# Editing a minibinder against a Nocardiaceae antitoxin

The starting design was a 73-residue minibinder that laid its β-sheet against an antitoxin Xre/MbcA/ParS-like toxin-binding domain-containing protein from Nocardiaceae. All structures and outcomes described here were computed, and none was measured.

Target sequence: MATSRQPDLDIAKRLILDSLVVVDSTEVARILAPTAAASTLSVAQKRRLAGELIGLPVGARPNYLYPLFQFDTGPHKIHDVVRHANRRLFVNEDPYGAASWWLTPTDMLDGNSPLEDLEAGQLTEIAVDNVIDHARQGM

Starting sequence: MEFTLETPEGSVHYEVEKDENNVDANGNSLYYLFVGFLNKDGEIVGEFAELIYAASFDEALAEAEKIIAEALQ

This is the structural model for those sequences.
């Protein structure tokens, strides 16, 4: 029944949110467009809709929270490898599933999660493709 | 182009932007609608985006305001 599955899904979403440092749309705009005079809301929304940025919906009329790891704050951009992975993961359609992918250890990365390799400066676009392709096809 | 609508609960900020490269099967242009709901303290309490196909910016804006009005019910 849908009711029994709804609580299990909510617990999984909570665990993902608790595992990540997140920021709202206003902070995303400060990171990506620090000199923009335009609407701060559209900066984050454009990147989320383009599939470049994970935005985690919270609540019934959702507000979106954005995992901070995605940003390379020095050059005011989304990490190139993050944009690549997020587009492959269809993050706009399944943002919590995509976040789980980033957090999940895999033998393809010697037991590290993609996030751990990203933070170590060791995650490449080729490695991302290998992990995704291995999990989805030819298994 | 950005707009603000004042409400008893706070405000609605919205933007309508044309995608110069997209036309649907009926010849209408694609417009993006970006919406944020802010409370009286200026905090974001909800946001969404919609695709609107319309023959002009003015028609897209009218549809956007209809969508926002329905969301506020």
């Amino acid at each position: 029944m849908a009711t029994s599955r709804q609580p299990d899904l909510d617990i999984a979403k909570r665990l993902i949110l608790d595992s990540l440092v997140v920021v709202d749309s206003t902070e995303v705009a400060r990171i990506l467009a620090p000199t923009a005079a335009a609407s701060t809301l559209s900066v984050a929304q454009k990147r989320r809709l383009a599939g470049e940025l994970i935005g985690l919906p919270v609540g019934a009329r959702p507000n979106y929270l954005y995992p901070l790891f995605q940003f390379d704050t020095g050059p005011h951009k989304i990490h190139d490898v993050v944009r690549h992975a997020n587009r492959r993961l269809f993050v706009n359609e399944d943002p919590y599933g995509a976040a789980s992918w980033w957090l999940t250890p895999t033998d393809m990365l010697d037991g590290n999660s993609p996030l751990e390799d990203l933070e170590a400066g060791q995650l490449t676009e080729i490695a991302v493709d290998n992990v995704i392709d291995h999990a989805r096809q030819g298994m | 182009m950005e707009f603000t609508l004042e409400t008893p609960e706070g405000s609605v900020h919205y933007e309508v932007e044309k995608d110069e490269n997209n036309v649907d099967a009926n010849g209408n242009s694609l417009y993006y609608l970006f919406v944020g709901f802010l409370n009286k303290d200026g905090e974001i309490v909800g946001e969404f985006a919609e695709l609107i196909y319309a023959a002009s910016f003015d028609e897209a804006l009218a549809e956007a305001e209809k969508i926002i009005a329905e969301a506020l019910q």

On the binder's second strand, H13 touched target L41, E15 hydrogen-bonded to target S42, and E17 formed a salt bridge with target K46. On the third, F34 rested against the target helix spanning S42 to L49. The fourth contributed E47, which hydrogen-bonded to target S25 and Q45, lay against target Y64, and paired backbones with target P62. Each step was compared with the best design so far, the incumbent.

## 1. F37Y/E47D

The first step added a hydroxyl to F37, which lay against target R61, and shortened E47. The variant ranked worse and could not be placed reliably. Aspartate may have lacked the reach for glutamate's hydrogen bonds, although the two edits were not separated.

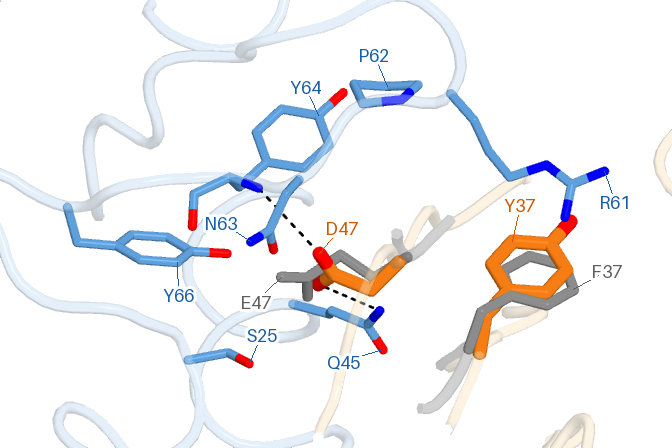
E47D and F37Y near target S25, Q45, R61 and Y64, with old side chains gray, new ones orange and target residues blue. Each close-up shows one of several predicted models, with close polar atoms joined by dashes; some don't hold up in repeat predictions, and the text doesn't count them.

## 2. E2K/E47Y

E2, on the first strand beside target A38 and S39, had its charge reversed, while E47, bonded to target S25 and Q45, became tyrosine. Predicted affinity fell sharply, and no dependable pose emerged. A bulky ring plausibly fitted poorly among glutamate's polar partners.

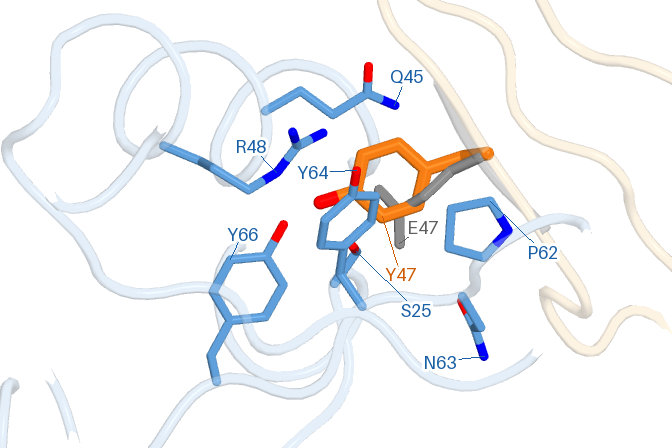
E47Y near target S25, Q45 and Y64, with the variant superposed on the incumbent's pose.

## 3. G36I/L38F

Two third-strand residues that only grazed target L41 were enlarged. The result was a better predicted binder and became the incumbent. Both new side chains packed against target L41, I36 also reached target Q45, and binder G46 and F48 gained backbone hydrogen bonds. Covering the leucine with nonpolar surface probably helped, though neither edit could be credited alone.

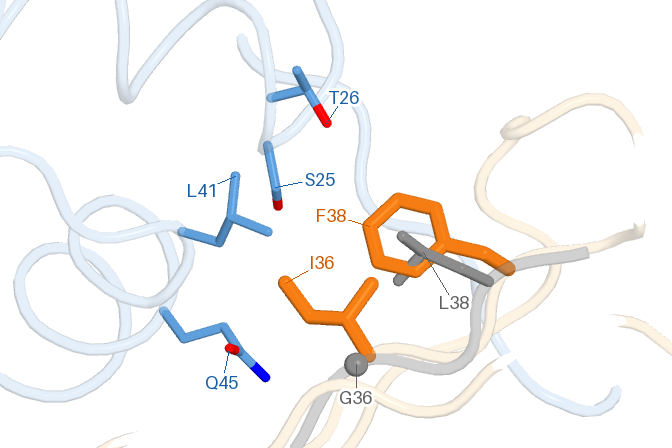
G36I and L38F beside target L41 and Q45.

## 4. H13D/E47Y

Aspartate replaced H13, a neighbor of target L41, and tyrosine replaced E47, which now bonded to target S25 and formed a salt bridge with target R48. A large predicted loss followed, with the binding geometry unresolved. Both variants containing Y47 had fared badly, which cast suspicion on that edit.

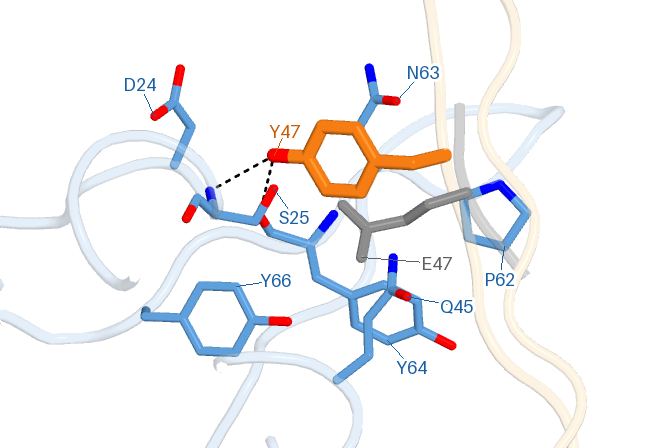
E47Y among target S25, Q45, P62 and Y64.

## 5. I36A/F37Y

This step trimmed I36, which touched target L41 and Q45, and hydroxylated F37, now at the fringe of target R61. The ranking was essentially unchanged, so the incumbent stayed. A36 still met target L41, and Y37 settled against target R61. Either both edits were tolerated or their effects cancelled.

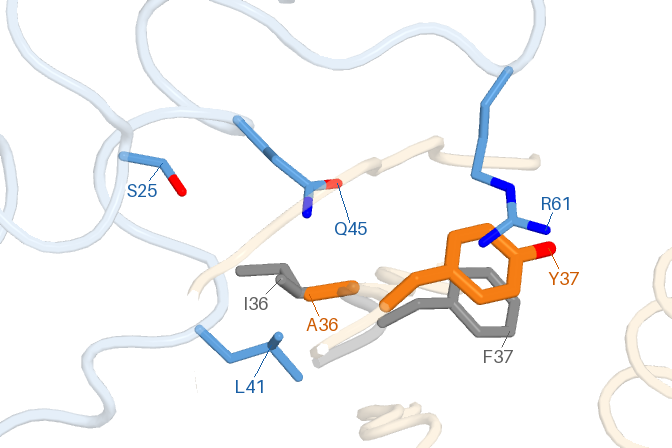
I36A and F37Y with target L41, Q45 and R61.

## 6. I36G/A49K

I36 lost the side chain that met target L41 and Q45, and A49, in faint contact with target L49, became lysine. The design ranked far worse and had no trustworthy pose. Glycine presumably surrendered packing and loosened the strand, while lysine may have crowded a nonpolar neighbor with charge.

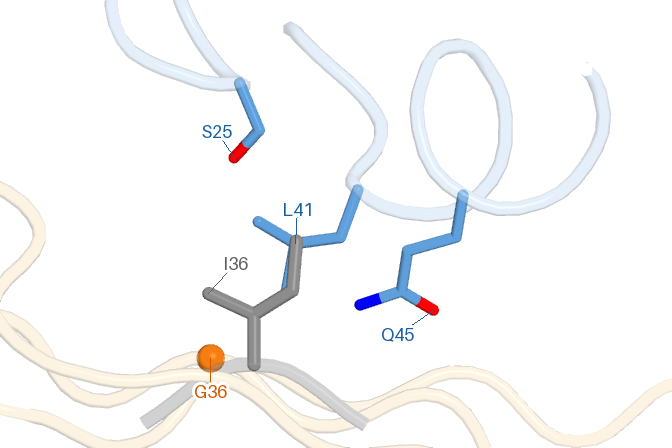
I36G near target S25, L41 and Q45.

## 7. V35L/V45M

Two binder valines were lengthened: V35, whose backbone bonded to target Q45, and V45, which skirted target R61 and N63. Predicted affinity held level, and neither edit was kept. L35 preserved the bond, as might be expected of a main-chain contact, and M45 remained peripheral.

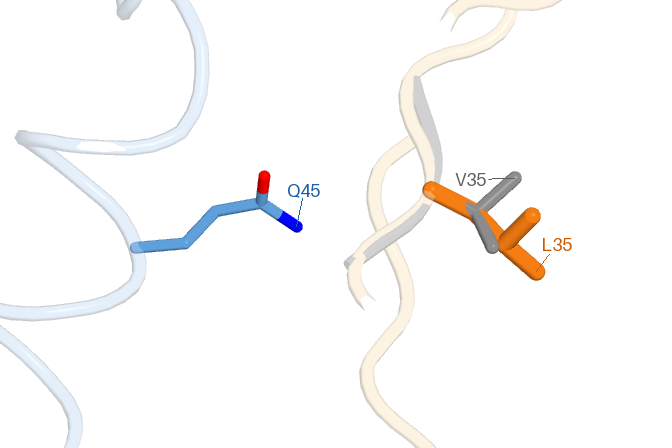
V35L beside target Q45.

## 8. N26E/F37I

Loop residue N26, which had no persistent target contact, became glutamate, and F37, marginally touching target R61, became isoleucine. This brought a predicted gain and a new incumbent. Neither residue engaged the target more closely, but binder I44 and E47 now packed against target N63, and E47 bonded to the backbone of target Y64, while backbone bonds to target N63 lapsed. The benefit was perhaps indirect, through overall charge or isoleucine's preference for strands.

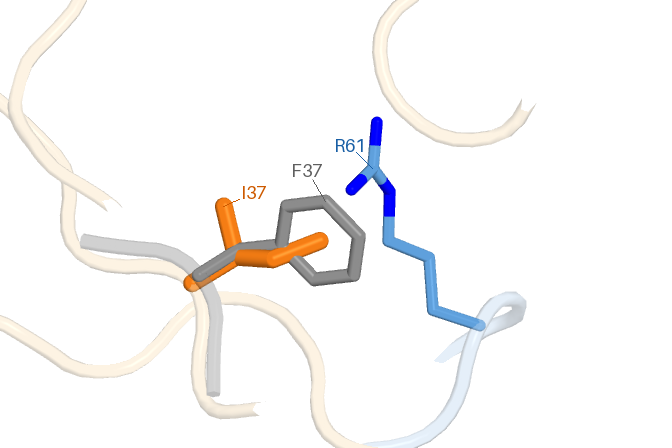
F37I beside target R61.

## 9. H13M/A71E

Methionine replaced H13 against target L41, and glutamate replaced helix residue A71, which just reached target R61. The variant ranked about the same and was set aside. M13 kept the leucine contact and E71 formed a salt bridge with target R61, but binder E15 lost its bridge to target K46, possibly offsetting any benefit.

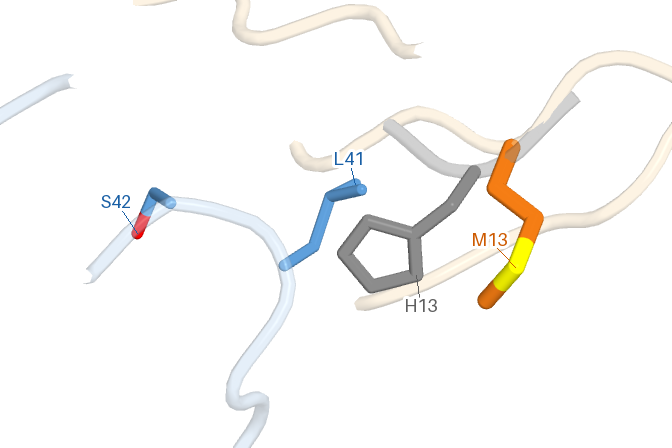
H13M next to target L41 and S42.

## 10. F34Y/F48S

F34, lying across target S42, Q45 and K46, became tyrosine, and F48, backbone-bonded to target Q45, became serine. The pair gave a poorer predicted binder. Both positions kept their contacts, yet binder E17 lost its salt bridge and E47 lost contacts at target N63 and Y64. Removing the ring of F48 may have weakened support for the fourth strand.

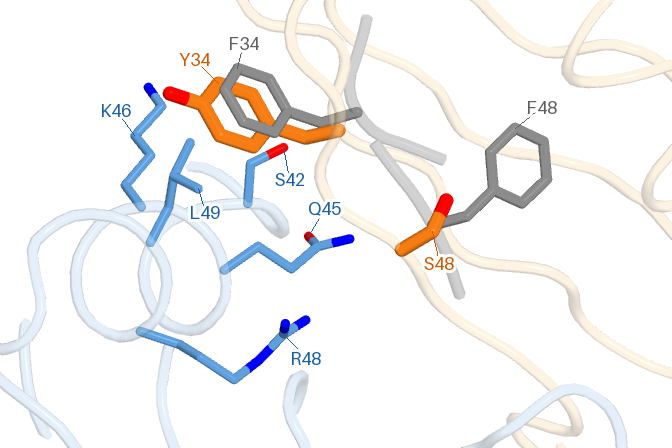
F34Y and F48S along target S42, Q45, K46 and L49.

## 11. I36V/F38L

I36 and F38, both resting on target L41, were made smaller. Predicted affinity dropped steeply. Valine and leucine still touched that residue, but binder packing at target N63 and the backbone bond from F48 to target Q45 disappeared. Bulk here seemed to help seat the neighboring strand.

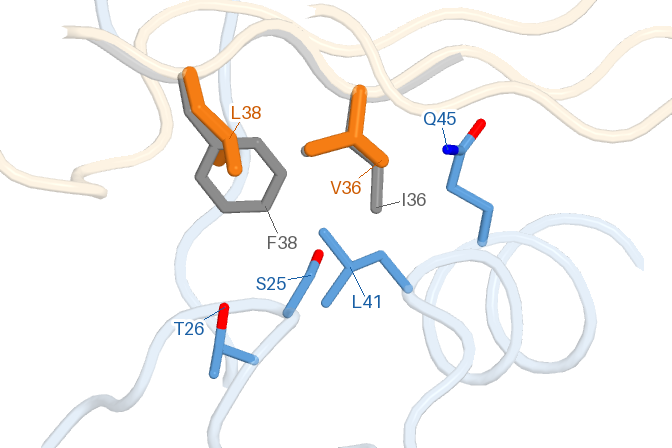
I36V and F38L around target L41 and Q45.

## 12. E15D/I44L

E15, partner of target S42 and K46, was shortened, and loop residue I44, against target D24, S25 and N63, became leucine. The variant ranked far worse. D15 retained both partners, whereas L44 kept only target N63 and binder E47 lost its backbone pairing with target P62. This pointed tentatively to side-chain shape in the loop.

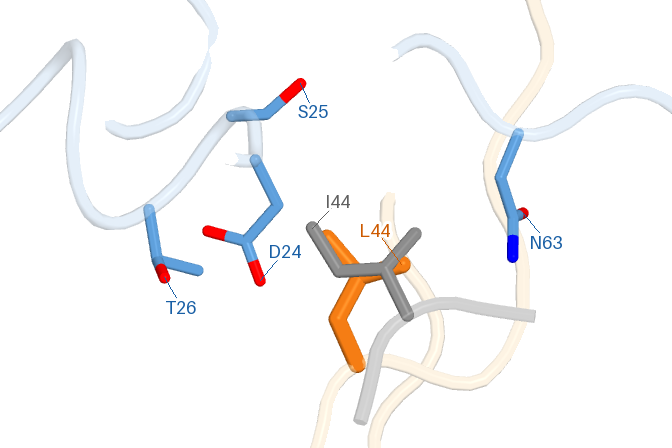
I44L near target D24, S25 and N63.

## 13. H13N/E47R

Asparagine took the place of H13 beside target L41, and arginine that of E47, which linked target S25 with target P62 through Y64. The predicted loss was large, and the binder's placement became uncertain. A longer, positive side chain probably could not reproduce the glutamate's network.

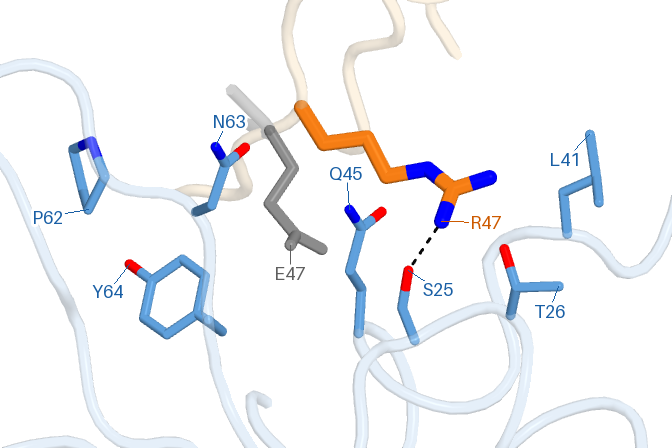
E47R among target S25, P62, N63 and Y64.

## 14. I36A/G46T

I36, on target L41, became alanine, and G46, loosely adjoining target R61, P62 and N63, became threonine. This was a much poorer predicted binder. A36 kept its contact and T46 met target R61, but binder I44 left target D24 and S25. Since I36A had been tolerated in step 5, albeit in another background, crowding by threonine was the likelier cause.

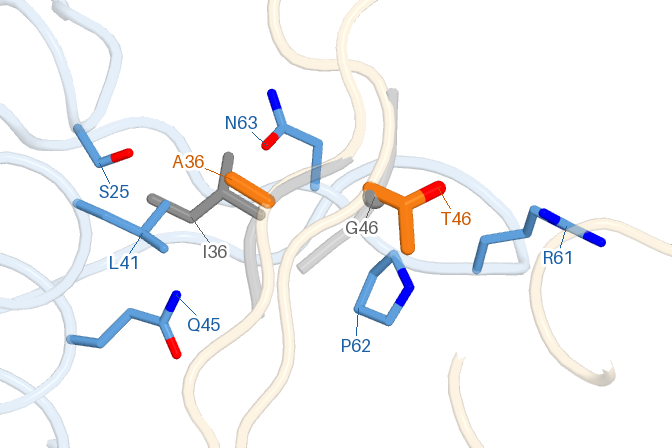
G46T and I36A with target L41, R61, P62 and N63.

## 15. I44Y/A71W

Aromatic residues replaced I44, nestled against target D24, S25 and N63, and A71, at the edge of target R61. Predicted affinity fell. Y44 additionally reached target T26 and bonded to the backbone of target Y64, while W71 lay against target R61. Binder E47, however, lost its bonds to target P62 and Y64, suggesting that the new contacts displaced more valuable ones.

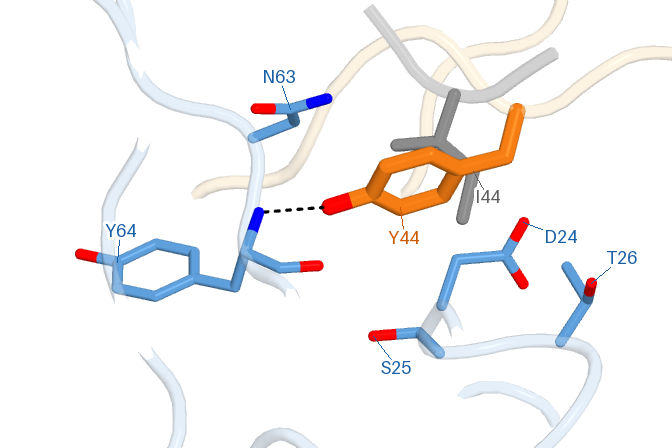
I44Y beside target D24, S25, T26, N63 and Y64.

## 16. I37M/E47L

I37, scarcely touching target R61, became methionine, and E47, bonded to target S25, P62 and Y64, became leucine. The design ranked far worse. It docked differently, with L47 against target L41 and L49 and M37 lacking a lasting contact. Leucine's side chain cannot hydrogen-bond and apparently favored a more nonpolar patch.

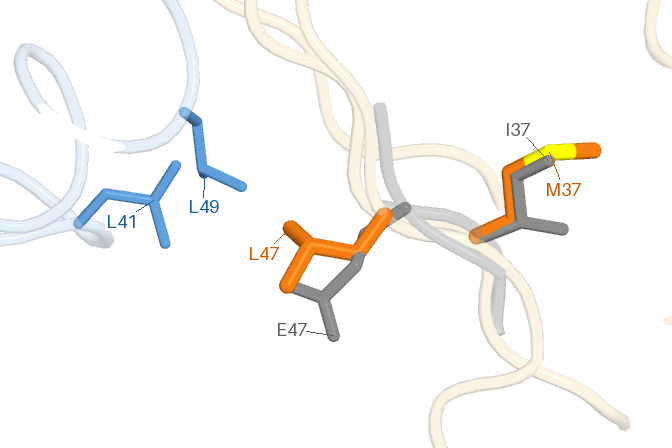
E47L and I37M with target L41 and L49, the incumbent superposed on the variant's pose.

## 17. V35N/A49S

Polar residues replaced V35, backbone-bonded to target Q45, and A49, which brushed target L49. The outcome was a large predicted loss. N35 kept its bond and S49 made only light contact, but binder E47 and F48 lost bonds to target Y64 and Q45, respectively, even as E47 found other partners. Asparagine's low strand propensity may have unsettled the sheet.

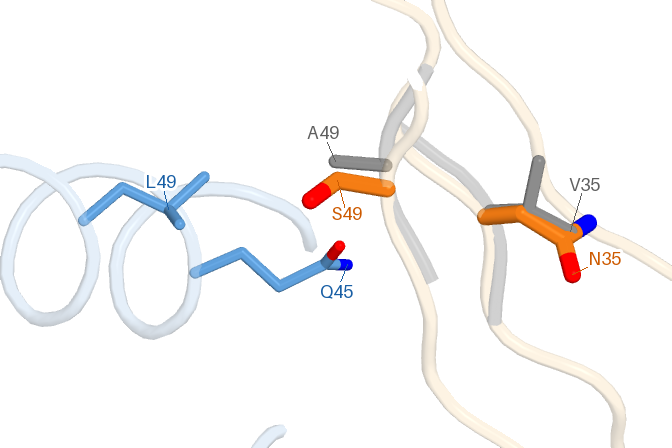
V35N and A49S near target Q45 and L49.

## 18. I36K/F48Y

Lysine replaced I36 over target L41, and tyrosine replaced F48, whose backbone bonded to target Q45. Predicted affinity declined sharply. K36 still touched the leucine and bonded to target S25, but Y48 lost the backbone bond, and binder E15 parted from target S42 and K46. A charge within the nonpolar cluster may have shifted the sheet.

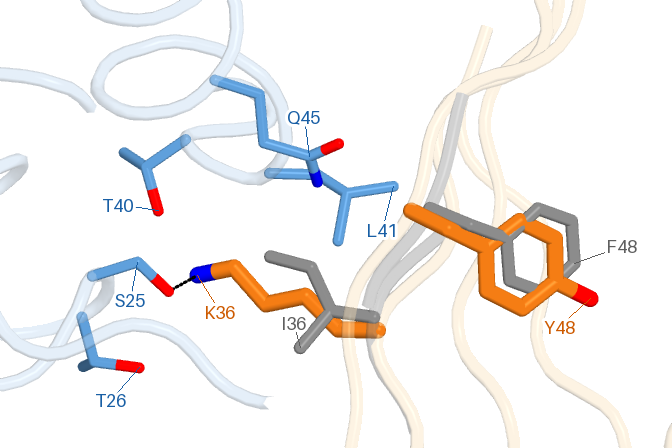
I36K and F48Y with target S25, L41 and Q45.

## The final design and what the target favored

The best design was the incumbent from step 8, carrying N26E/G36I/F37I/L38F. It ranked far better than the start, and its interface was modelled with confidence.

Final sequence: MEFTLETPEGSVHYEVEKDENNVDAEGNSLYYLFVIIFNKDGEIVGEFAELIYAASFDEALAEAEKIIAEALQ

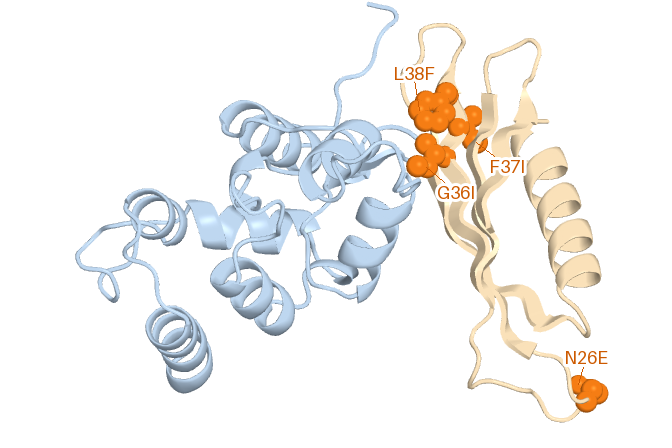
The final complex, with the target pale blue, the binder pale orange and side chains differing from the start as orange spheres.

The predictions favored glutamate at binder position 47, bridging target S25 and the target segment from P62 to Y64. Every variant replacing it ranked worse, though each carried a second edit. They also favored substantial nonpolar side chains, I36 and F38, over target L41, although alanine at 36 was tolerated once. Around this center, the best design retained F34 against the target helix, acidic E15 and E17 facing target K46, I44 in the loop, and backbone bonds from V35 and F48 to target Q45.

Added contact with target R61 brought no evident predicted gain. With the caution that edits came in pairs, the predictions argued against shrinking binder positions 36 and 38 together, placing lysine at 36 or 49, reshaping I44, enlarging G46, or making strand positions 35 and 48 more polar.